# Reading a Minibinder Interface on an ArsR-Family Regulator

## The starting design and how it sits

The target is a bacterial DNA-binding transcriptional regulator of the ArsR family; the sequence may be one domain of it. The binder is an 83-residue minibinder.

Target sequence: MPKRAGEESGSADAALDGVFHALSDPTRRQVVERLGQGPATTSDLARPFDMALPSFTQHLTVLERSGLVTSEKKGRVRTYRLATQPLERVDTWLAVQRTRWTRRLDQLDSLLYDLKEQQR

Starting design: SHGEEELEAEIEEFLEEFERQFERVAERLKGVSPEAQKIFEKLVRMFREARAGGPEKFYKVFRELNDALDEVIDELRARKAAQ

The two are predicted to dock like this:
Amino acid sequence: MPKRAGEESGSADAALDGVFHALSDPTRRQVVERLGQGPATTSDLARPFDMALPSFTQHLTVLERSGLVTSEKKGRVRTYRLATQPLERVDTWLAVQRTRWTRRLDQLDSLLYDLKEQQR
Amino acid sequence: SHGEEELEAEIEEFLEEFERQFERVAERLKGVSPEAQKIFEKLVRMFREARAGGPEKFYKVFRELNDALDEVIDELRARKAAQ
């Protein structure tokens, strides 16, 4: 579906940039993977990692700013949960790239076949 | 997609599928067009470096990868038209 390309294209690019940046770090990818299994507290998420808690919570801040996770505080406990829309945007982007590359590789195959026939 | 694990698997499958296809094309380009081969070898190097650098690096160079692929196609079309 076409939309006004200038505004939404720029905003969509910025959103994807943020998501891919957030997913660039192995620690953040493992956190997102764990949250795919259900909500978890800061302590639950930090437990597998050998790092100071303030350093770990910087990763959660990056994830939250990207929109990949949301959190809610009840008393002293903060619980994180995965937001699905940014992952759906990545999935959509991959599907577009897969279609484009499949089409281009089919074109290459056809051209290479034609050029080979001309050399005979 | 139903979550992070499925998306990560999808990204992995995408990368593996197209790396194999790029290797096949590189072999088929030998002896066809030196200009197209040069462009495609650059494309393959960019792809492998981006894959090794993780998802953000892959995403950042993806437009350049698309452009390089289109350049190879354009070069082969020009060579076909000249014959």
């Amino acid at each position: 579906m076409p939309k006004r390309a200038g505004e939404e294209s720029g905003s969509a690019d910025a959103a994807l940039d943020g998501v891919f940046h957030a997913l660039s770090d192995p620690t953040r990818r493992q956190v997102v993977e764990r949250l795919g299994q259900g909500p978890a507290t800061t302590s639950d998420l930090a437990r597998p990692f050998d790092m100071a808690l303030p350093s770990f919570t910087q990763h959660l801040t990056v994830l939250e700013r990207s929109g990949l996770v949301t959190s809610e505080k009840k008393g002293r406990v903060r619980t994180y949960r995965l937001a699905t829309q940014p992952l759906e945007r990545v999935d959509t982007w991959l599907a577009v790239q897969r279609t484009r590359w499949t089409r281009r590789l089919d074109q290459l195959d056809s051209l290479l076949y034609d050029l080979k026939e001309q050399q005979r | 997609s139903h979550g992070e694990e499925e998306l990560e698997a999808e990204i992995e499958e995408f990368l593996e599928e197209f790396e194999r296809q790029f290797e096949r094309v590189a072999e088929r380009l030998k002896g066809v067009s030196p200009e197209a081969q040069k462009i495609f070898e650059k494309l393959v190097r960019m792809f492998r470096e981006a894959r090794a650098g993780g998802p953000e690096k892959f995403y950042k160079v993806f437009r350049e990868l698309n452009d390089a692929l289109d350049e190879v196609i354009d070069e082969l079309r020009a060579r076909k038209a000249a014959q």

Every pose and every binding effect described here comes from calculation; none was measured at the bench.

In the modelled complex, the binder lays helices 1 and 3 across the target's helices, with a smaller contribution from helix 2. Three regions matter. Near the start of helix 1, the binder's E4, E5 and L7 meet the target's V32, E33 and V90. In the middle, binder side chains including F14, F18, F47, F62 and L69 gather around the target's W101. At the far end, R28, L29 and L76 reach the target's D109 and L112. Helix 3 also touches the target's first helix, where binder Y59 hydrogen-bonds to D17 and binder E56 to H21 and S24.

Each mutant below is compared with the working design, which is the best found up to that point.

## Along helix 1 and around W101

What happens when I11->V and F22->L on helix 1 are combined with F62->Q on helix 3?

Result: predicted affinity is about unchanged, and the working design stays as it is. V11 has only a faint contact with the target's L94, and L22 loses F22's contact with W101. Q62 still lies against W93, Q97 and W101 and adds a hydrogen bond to Q97. That bond may offset some lost greasy contact, but the three effects cannot be separated.

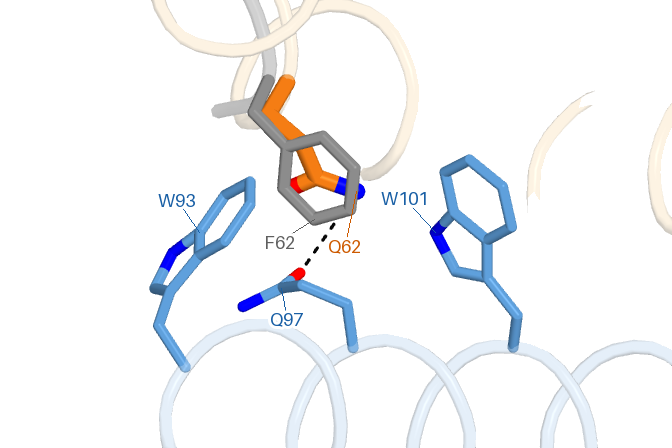
The F62->Q substitution, with the old side chain in gray, the new one in orange and target residues W93, Q97 and W101 in blue. Each close-up shows one of several predicted models, with close polar atoms joined by dashes; a bond that most other predictions lack is treated as absent in the text.

How does the design respond to E4->I and Q21->L on helix 1, together with F47->Y on helix 2?

Result: the calculation sees no real difference, so the working design is kept. E4 touches only the target's V32; I4 reaches L23, V32 and E33, and its backbone hydrogen-bonds to E33. L21 and Y47 keep the old contacts with L105 and W101. Isoleucine probably suits the greasy surface near V32 better than glutamate does, yet the wider contact brings no predicted gain in this combination.

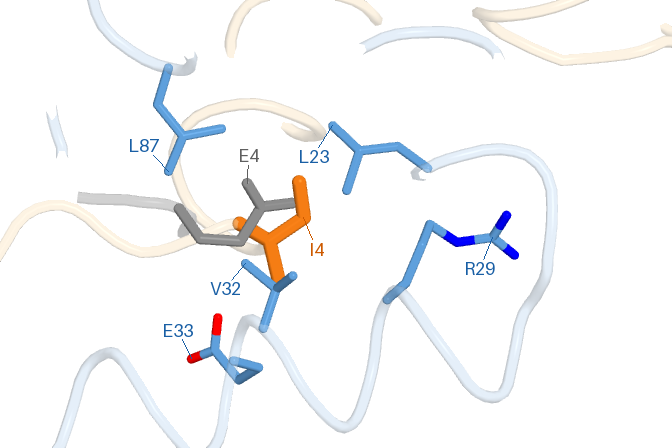
The E4->I substitution beside target residues L23, R29, V32, E33 and L87.

E10, on helix 1, sits near the target's D91, and both are negative. What does E10->M do?

Result: predicted binding holds level, and the working design does not change. M10 removes the like-charge pairing and rests against D91 instead. Since the outcome barely moves, the repulsion was probably weak to begin with.

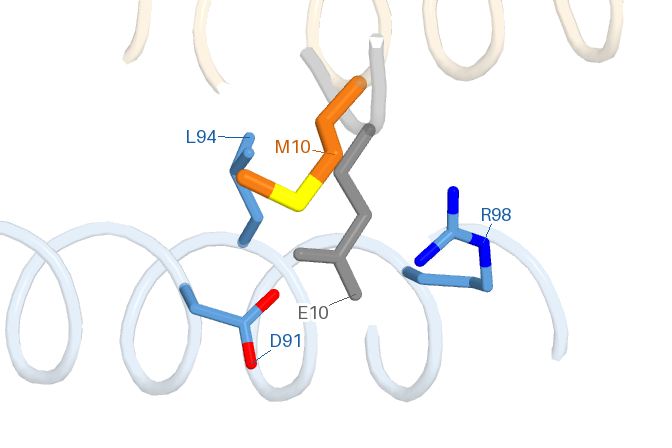
The E10->M substitution beside target residues D91, L94 and R98.

Near the end of helix 1, L29 faces the target's L112. What if it becomes lysine, L29->K?

Result: this mutant underperforms in silico, and the working design stands. L29's contact with L112 fades almost to nothing in K29. Nearby, binder V32 loses the target's L112 and L115, and K80 loses its contact with L115. The likely reason is that a charged side chain is a poor partner for a leucine surface.

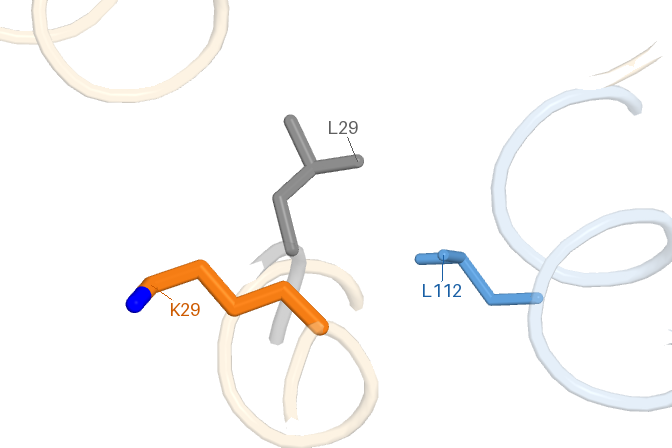
The L29->K substitution beside target residue L112.

## Helix 3, from the target's first helix to W101

What is the joint effect of Y59->L, N66->D and R77->F, all on helix 3?

Result: the calculation disfavors the trio, and the working design is retained. L59 still touches the target's L16, D17, F20 and W93 but gives up the tyrosine's hydrogen bond to D17. D66 gains salt bridges with R100 and R104 while losing N66's hydrogen bond to Q97 and its contact with the face of W101. F77 keeps L111 and adds Q107. The new salt bridges evidently don't rescue the mutant, but the contacts do not show which substitution costs most.

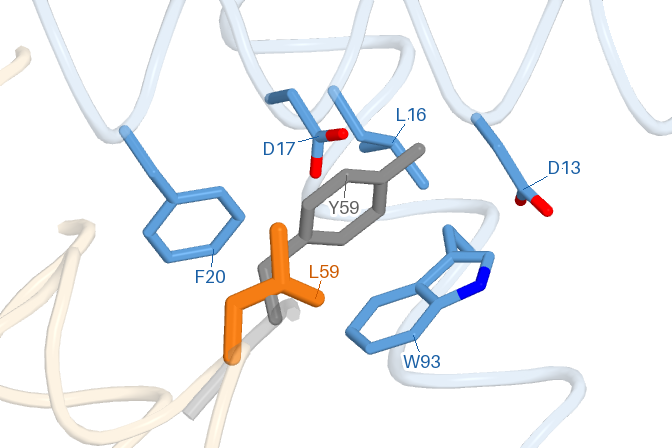
The Y59->L substitution beside target residues D13, L16, D17, F20 and W93.

E56 sits at the start of helix 3, over the target's F20 and S24. How does E56->I fare?

Result: predicted affinity stays about where it was, so nothing is carried forward. I56 keeps the contacts with F20 and S24 but loses the hydrogen bonds to H21 and S24. A greasier side chain against F20 may roughly repay those lost polar bonds.

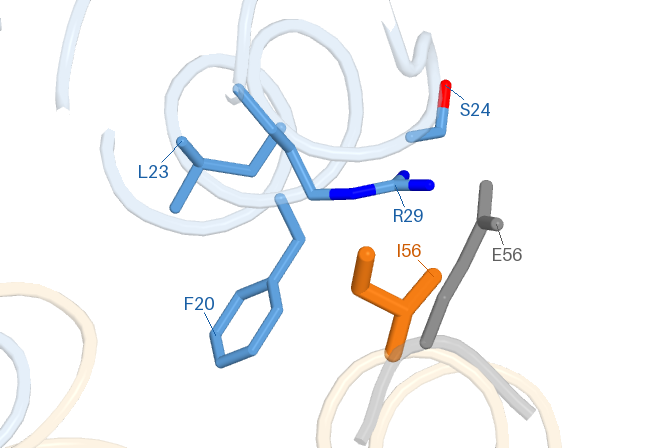
The E56->I substitution, with the old binder laid onto the new pose, beside target residues F20, L23, S24 and R29.

Farther along helix 3, L65 touches the target's W101. What does L65->Y do?

Result: the mutant is predicted to diminish binding, and the working design remains. Y65 still touches W101, so its own contact does not explain the drop. Binder E56 also loses its contact with F20. One possibility is that the larger, partly polar ring fits less comfortably in the space leucine filled.

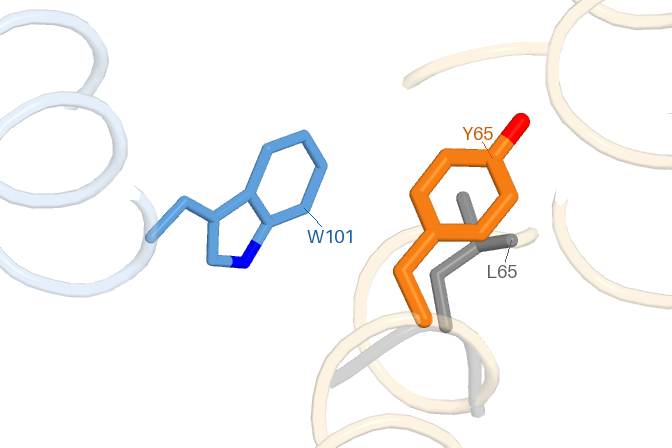
The L65->Y substitution beside target residue W101.

F58 is another helix 3 residue, set against the target's W93 and W101. What follows from F58->L?

Result: predicted affinity increases, and L58 joins the working design. The contacts do not explain why: L58 has no steady contact with the target, and neighboring Y59 loses its hydrogen bond to D17. Perhaps the smaller side chain eases crowding among the aromatic residues.

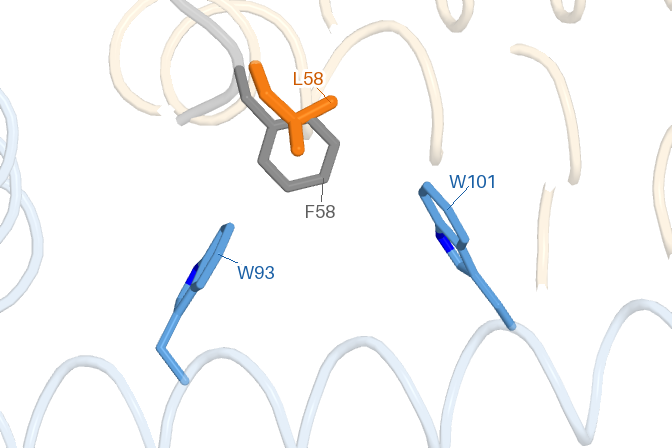
The F58->L substitution beside target residues W93 and W101.

With L58 in place, what do F62->I and I73->F on helix 3 do alongside Q83->K in the C-terminal loop?

Result: predicted binding falls sharply, and the working design is unchanged. I62 keeps W93 and Q97 but loses W101. F73 holds R104 and L108 and adds Q107, while K83 keeps only a faint contact with Q118. Elsewhere, binder F47 loses W101 and E56 loses F20. The bulkier ring at position 73 may disturb its surroundings, but the drop belongs to the combination.

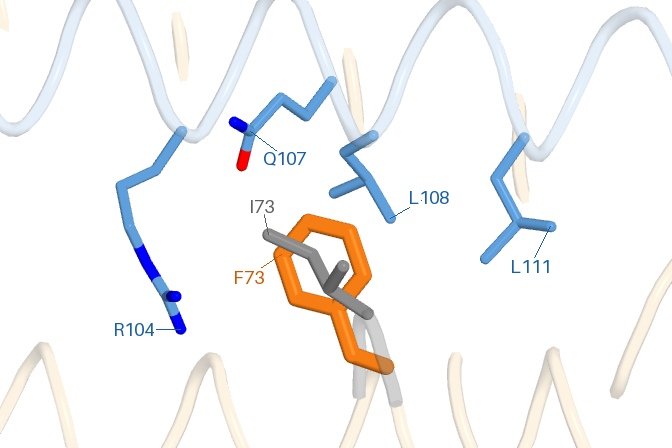
The I73->F substitution beside target residues R104, Q107, L108 and L111.

## Back to the start of helix 3

Position 56 comes up again, this time as E56->W. Does a large aromatic side chain change the picture?

Result: this mutant outperforms the working design in silico and replaces it. The glutamate's hydrogen bonds to H21 and S24 disappear, but W56 now covers the target's F20, L23, S24 and V90. Contacts on helix 1 also grow, with E4 reaching L23, L7 reaching L87 and I11 meeting L94. The gain plausibly comes from tryptophan's large greasy surface, which covers more of this patch than the smaller isoleucine did.

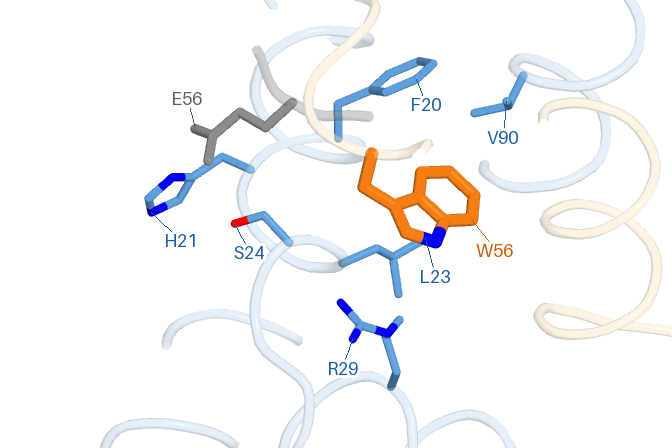
The E56->W substitution beside target residues F20, H21, L23, S24, R29 and V90.

R63 sits on helix 3, in the neighborhood of the target's D13. What does the charge-preserving R63->K do?

Result: the two designs score as near equals, and R63 stays. Neither side chain has a steady contact with the target in this comparison. With the positive charge kept and no firm partner to lose, little change is expected.

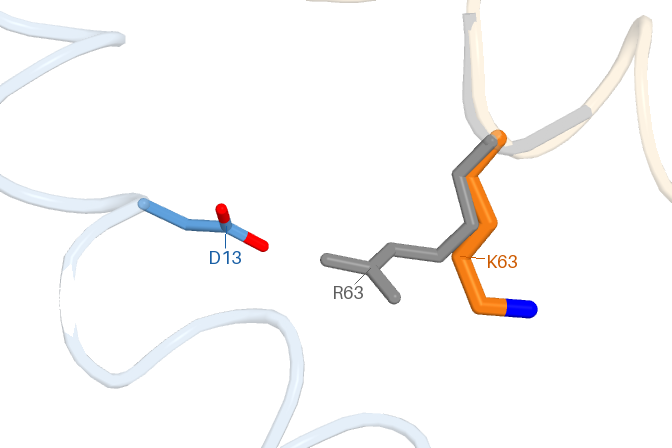
The R63->K substitution beside target residue D13.

## The N-terminus and the helix 1 and helix 3 faces

What happens when H2->I, E4->V and E5->K are made together at the binder's N-terminal end?

Result: the calculation favors this mutant, and all three substitutions enter the working design. H2 had no steady contact; I2 meets the target's L87 and D91. V4 gives up L23 but gains E33 and L87, and its backbone hydrogen-bonds to E33. K5 replaces a like charge near E33 with an opposite one, and its backbone also bonds to E33. Nearby, E8 forms a salt bridge with R29. Better matching of greasy and charged surfaces is a reasonable explanation, though the three contributions remain unseparated.

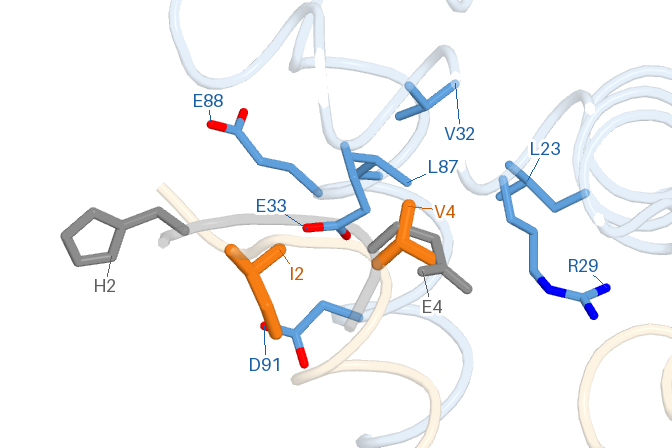
The E4->V and H2->I substitutions beside target residues L23, R29, V32, E33, L87, E88 and D91.

How do V25->Q on helix 1, G53->D on helix 2 and F62->I on helix 3 behave as a set?

Result: there is no meaningful predicted change, and the working design is kept. Q25 still touches the target's L108, and position 53 has no steady contact before or after. I62 keeps W93 and Q97 but loses W101. New contacts from binder F22 to L105 and L65 to W101 may compensate for that loss.

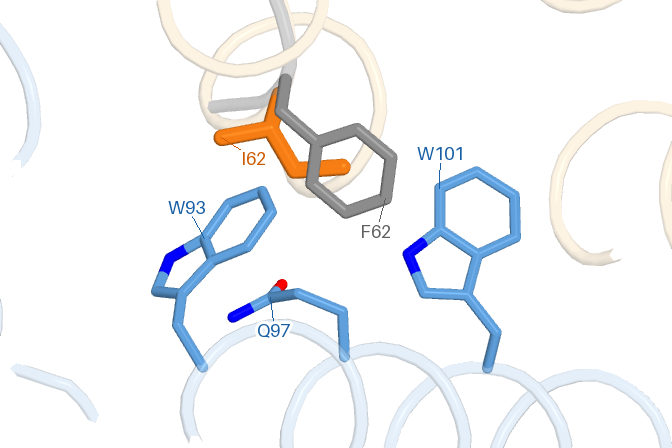
The F62->I substitution beside target residues W93, Q97 and W101.

Position 10 returns with the opposite charge, E10->K. What does a positive side chain do near D91?

Result: predicted affinity is essentially flat, and E10 remains. K10 turns the like-charge pairing into a salt bridge with D91, while binder V25 loses L108 and L43 loses W101. As with methionine here, easing the repulsion seems to be worth little, perhaps because this charge pair contributes weakly.

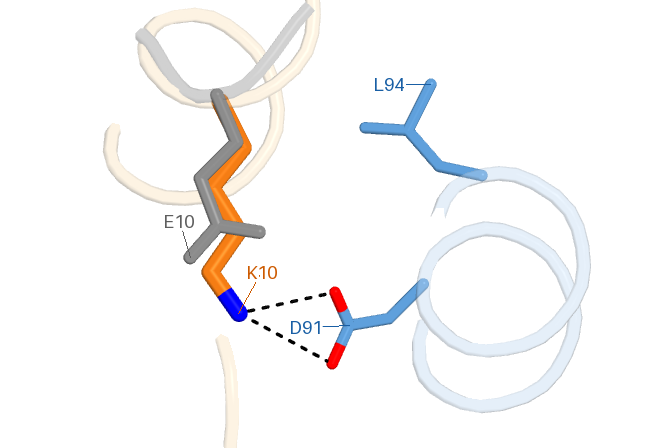
The E10->K substitution beside target residues D91 and L94.

## The far end and the W101 rim

L76 on helix 3 touches the target's L108, L111, L112 and L115. What does the similarly greasy L76->M do?

Result: it underperforms in silico, so L76 stays. M76 keeps all four leucine contacts, and its own contacts therefore do not explain the drop. Binder V32 does lose L115 and K116, and L43 loses W101. The different shape of methionine may fill this spot less well.

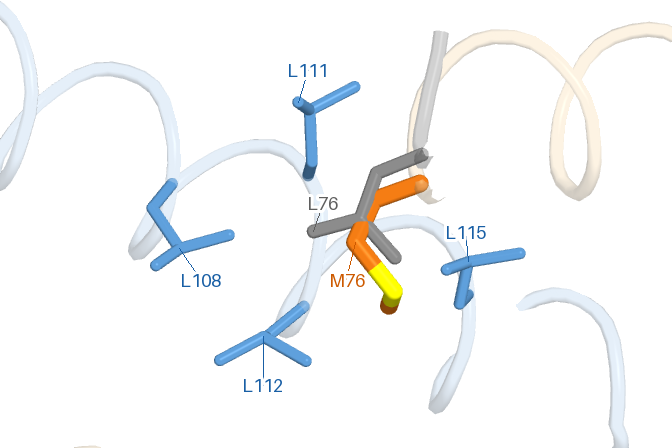
The L76->M substitution beside target residues L108, L111, L112 and L115.

What do Q21->A and R24->K on helix 1 do when paired with N66->P on helix 3?

Result: predicted affinity decreases, and the working design is untouched. A21 gains a firmer contact with the target's L105. K24 keeps the positive charge but loses R24's salt bridge with D109. P66 still touches R100 and now W101, but both of N66's hydrogen bonds, to Q97 and W101, are gone. Proline is also a poor fit within a helix, a likely but unisolated part of the cost.

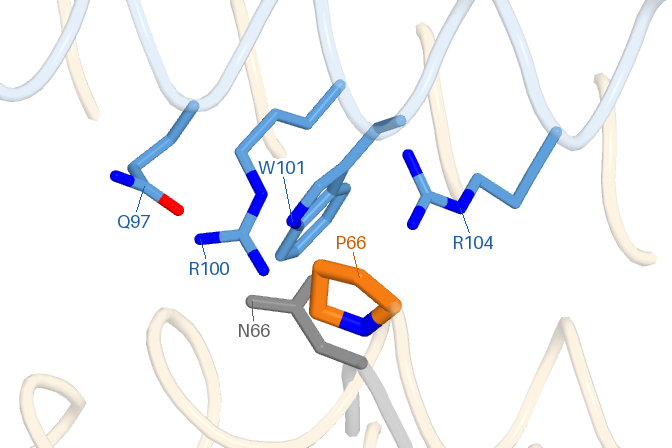
The N66->P substitution beside target residues Q97, R100, W101 and R104.

Positions 21 and 24 change again, now as Q21->K and R24->V, with L69->F on helix 3. How does this set compare?

Result: it is disfavored by the calculation, and the working design holds. K21 touches L105 more firmly. V24 cannot form the salt bridge with D109, a plausible source of loss. F69 keeps W101 and R104 and adds L105 and L108, so more contact at that position does not bring a better overall prediction. Binder F14 and L43 both lose W101.

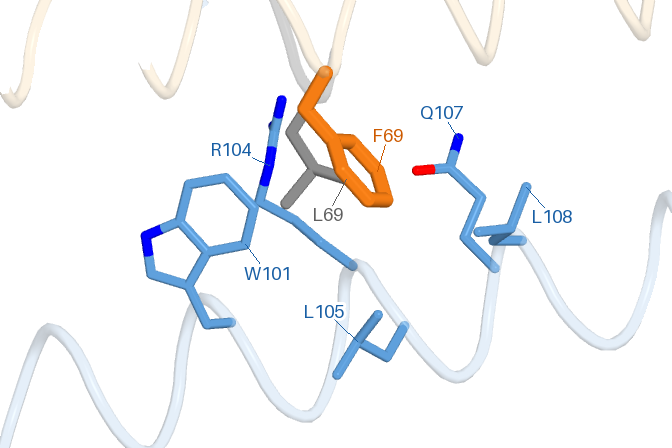
The L69->F substitution beside target residues W101, R104, L105, Q107 and L108.

What if I2->Y in the N-terminal loop is joined by F18->S and R28->Y on helix 1?

Result: the mutant is predicted to bind far more weakly, and none of it is carried forward. Y2 loses the contacts with L87 and D91. S18 loses W101, T102 and L105. Y28 keeps L112, and its backbone bonds to K116, but R28's salt bridge with D109 is gone. Serine is too small and polar to replace phenylalanine's greasy surface, which probably contributes, though the shares are unknown.

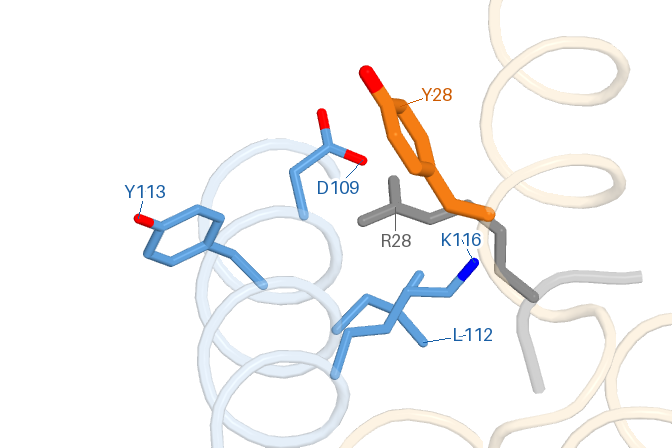
The R28->Y substitution beside target residues D109, L112, Y113 and K116.

L69 lies against the target's W101 and R104. What does L69->H do by itself?

Result: the calculation marks it down, and L69 stays. H69 keeps both contacts and adds L108, so contact number is not the explanation. Binder F47 loses W101, and N66 loses its hydrogen bond to Q97. Histidine's more polar ring may suit this greasy spot less well than leucine.

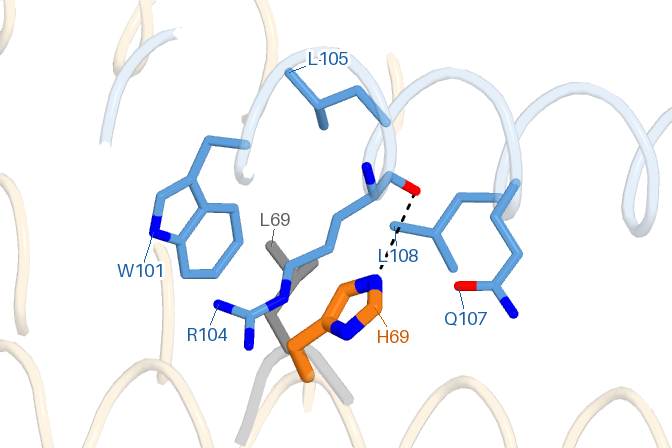
The L69->H substitution beside target residues W101, R104, L105, Q107 and L108.

## The final design and what this target wants

The best design overall carries H2->I, E4->V, E5->K, E56->W and F58->L. Its predicted affinity is far better than the starting design's.

Final design: SIGVKELEAEIEEFLEEFERQFERVAERLKGVSPEAQKIFEKLVRMFREARAGGPWKLYKVFRELNDALDEVIDELRARKAAQ

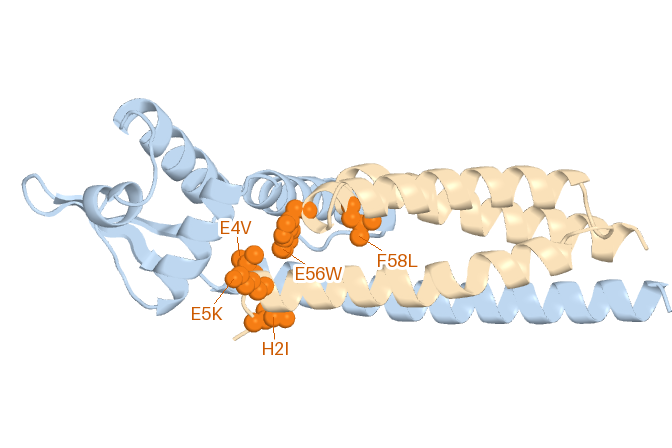
The whole final complex, with the target in pale blue, the binder in pale orange and the side chains that differ from the start as orange spheres.

The predictions favor a binder that matches three surfaces.

At the N-terminal end, greasy side chains at binder positions 2 and 4 suit the target's L87 and V32, and a positive one at position 5 suits E33. This support comes from one combined mutant. On helix 3, tryptophan is the best choice tried at position 56, where it covers F20, L23 and S24; glutamate and isoleucine do less.

Around W101, leucine is favored at positions 65 and 69. Tyrosine at 65 and histidine at 69 each lower the prediction alone, and phenylalanine at 69 appears only in a losing combination. Leucine also beats phenylalanine at 58, even without an obvious contact to explain it. Keeping F18 and N66 looks prudent, but their replacements were tested only in groups. Position 62 is unsettled: glutamine and isoleucine each appear in a neutral set, and isoleucine also in a much weaker one.

At the far end, leucine is favored at 29 and 76, facing the target's leucines. Arginines at 24 and 28 pair with D109, and every set that replaces either one is predicted to be weaker, though no single test confirms their individual value.

Some positions are forgiving. Position 10 accepts glutamate, methionine or lysine, and position 63 accepts arginine or lysine, with little predicted change.

What to avoid, then, is a charge against the leucine surface at L112, a bulkier or more polar replacement for the leucines around W101, and the loss of arginines facing D109. Nor should contacts simply be counted: several mutants here keep or gain them and still fare worse in the calculation.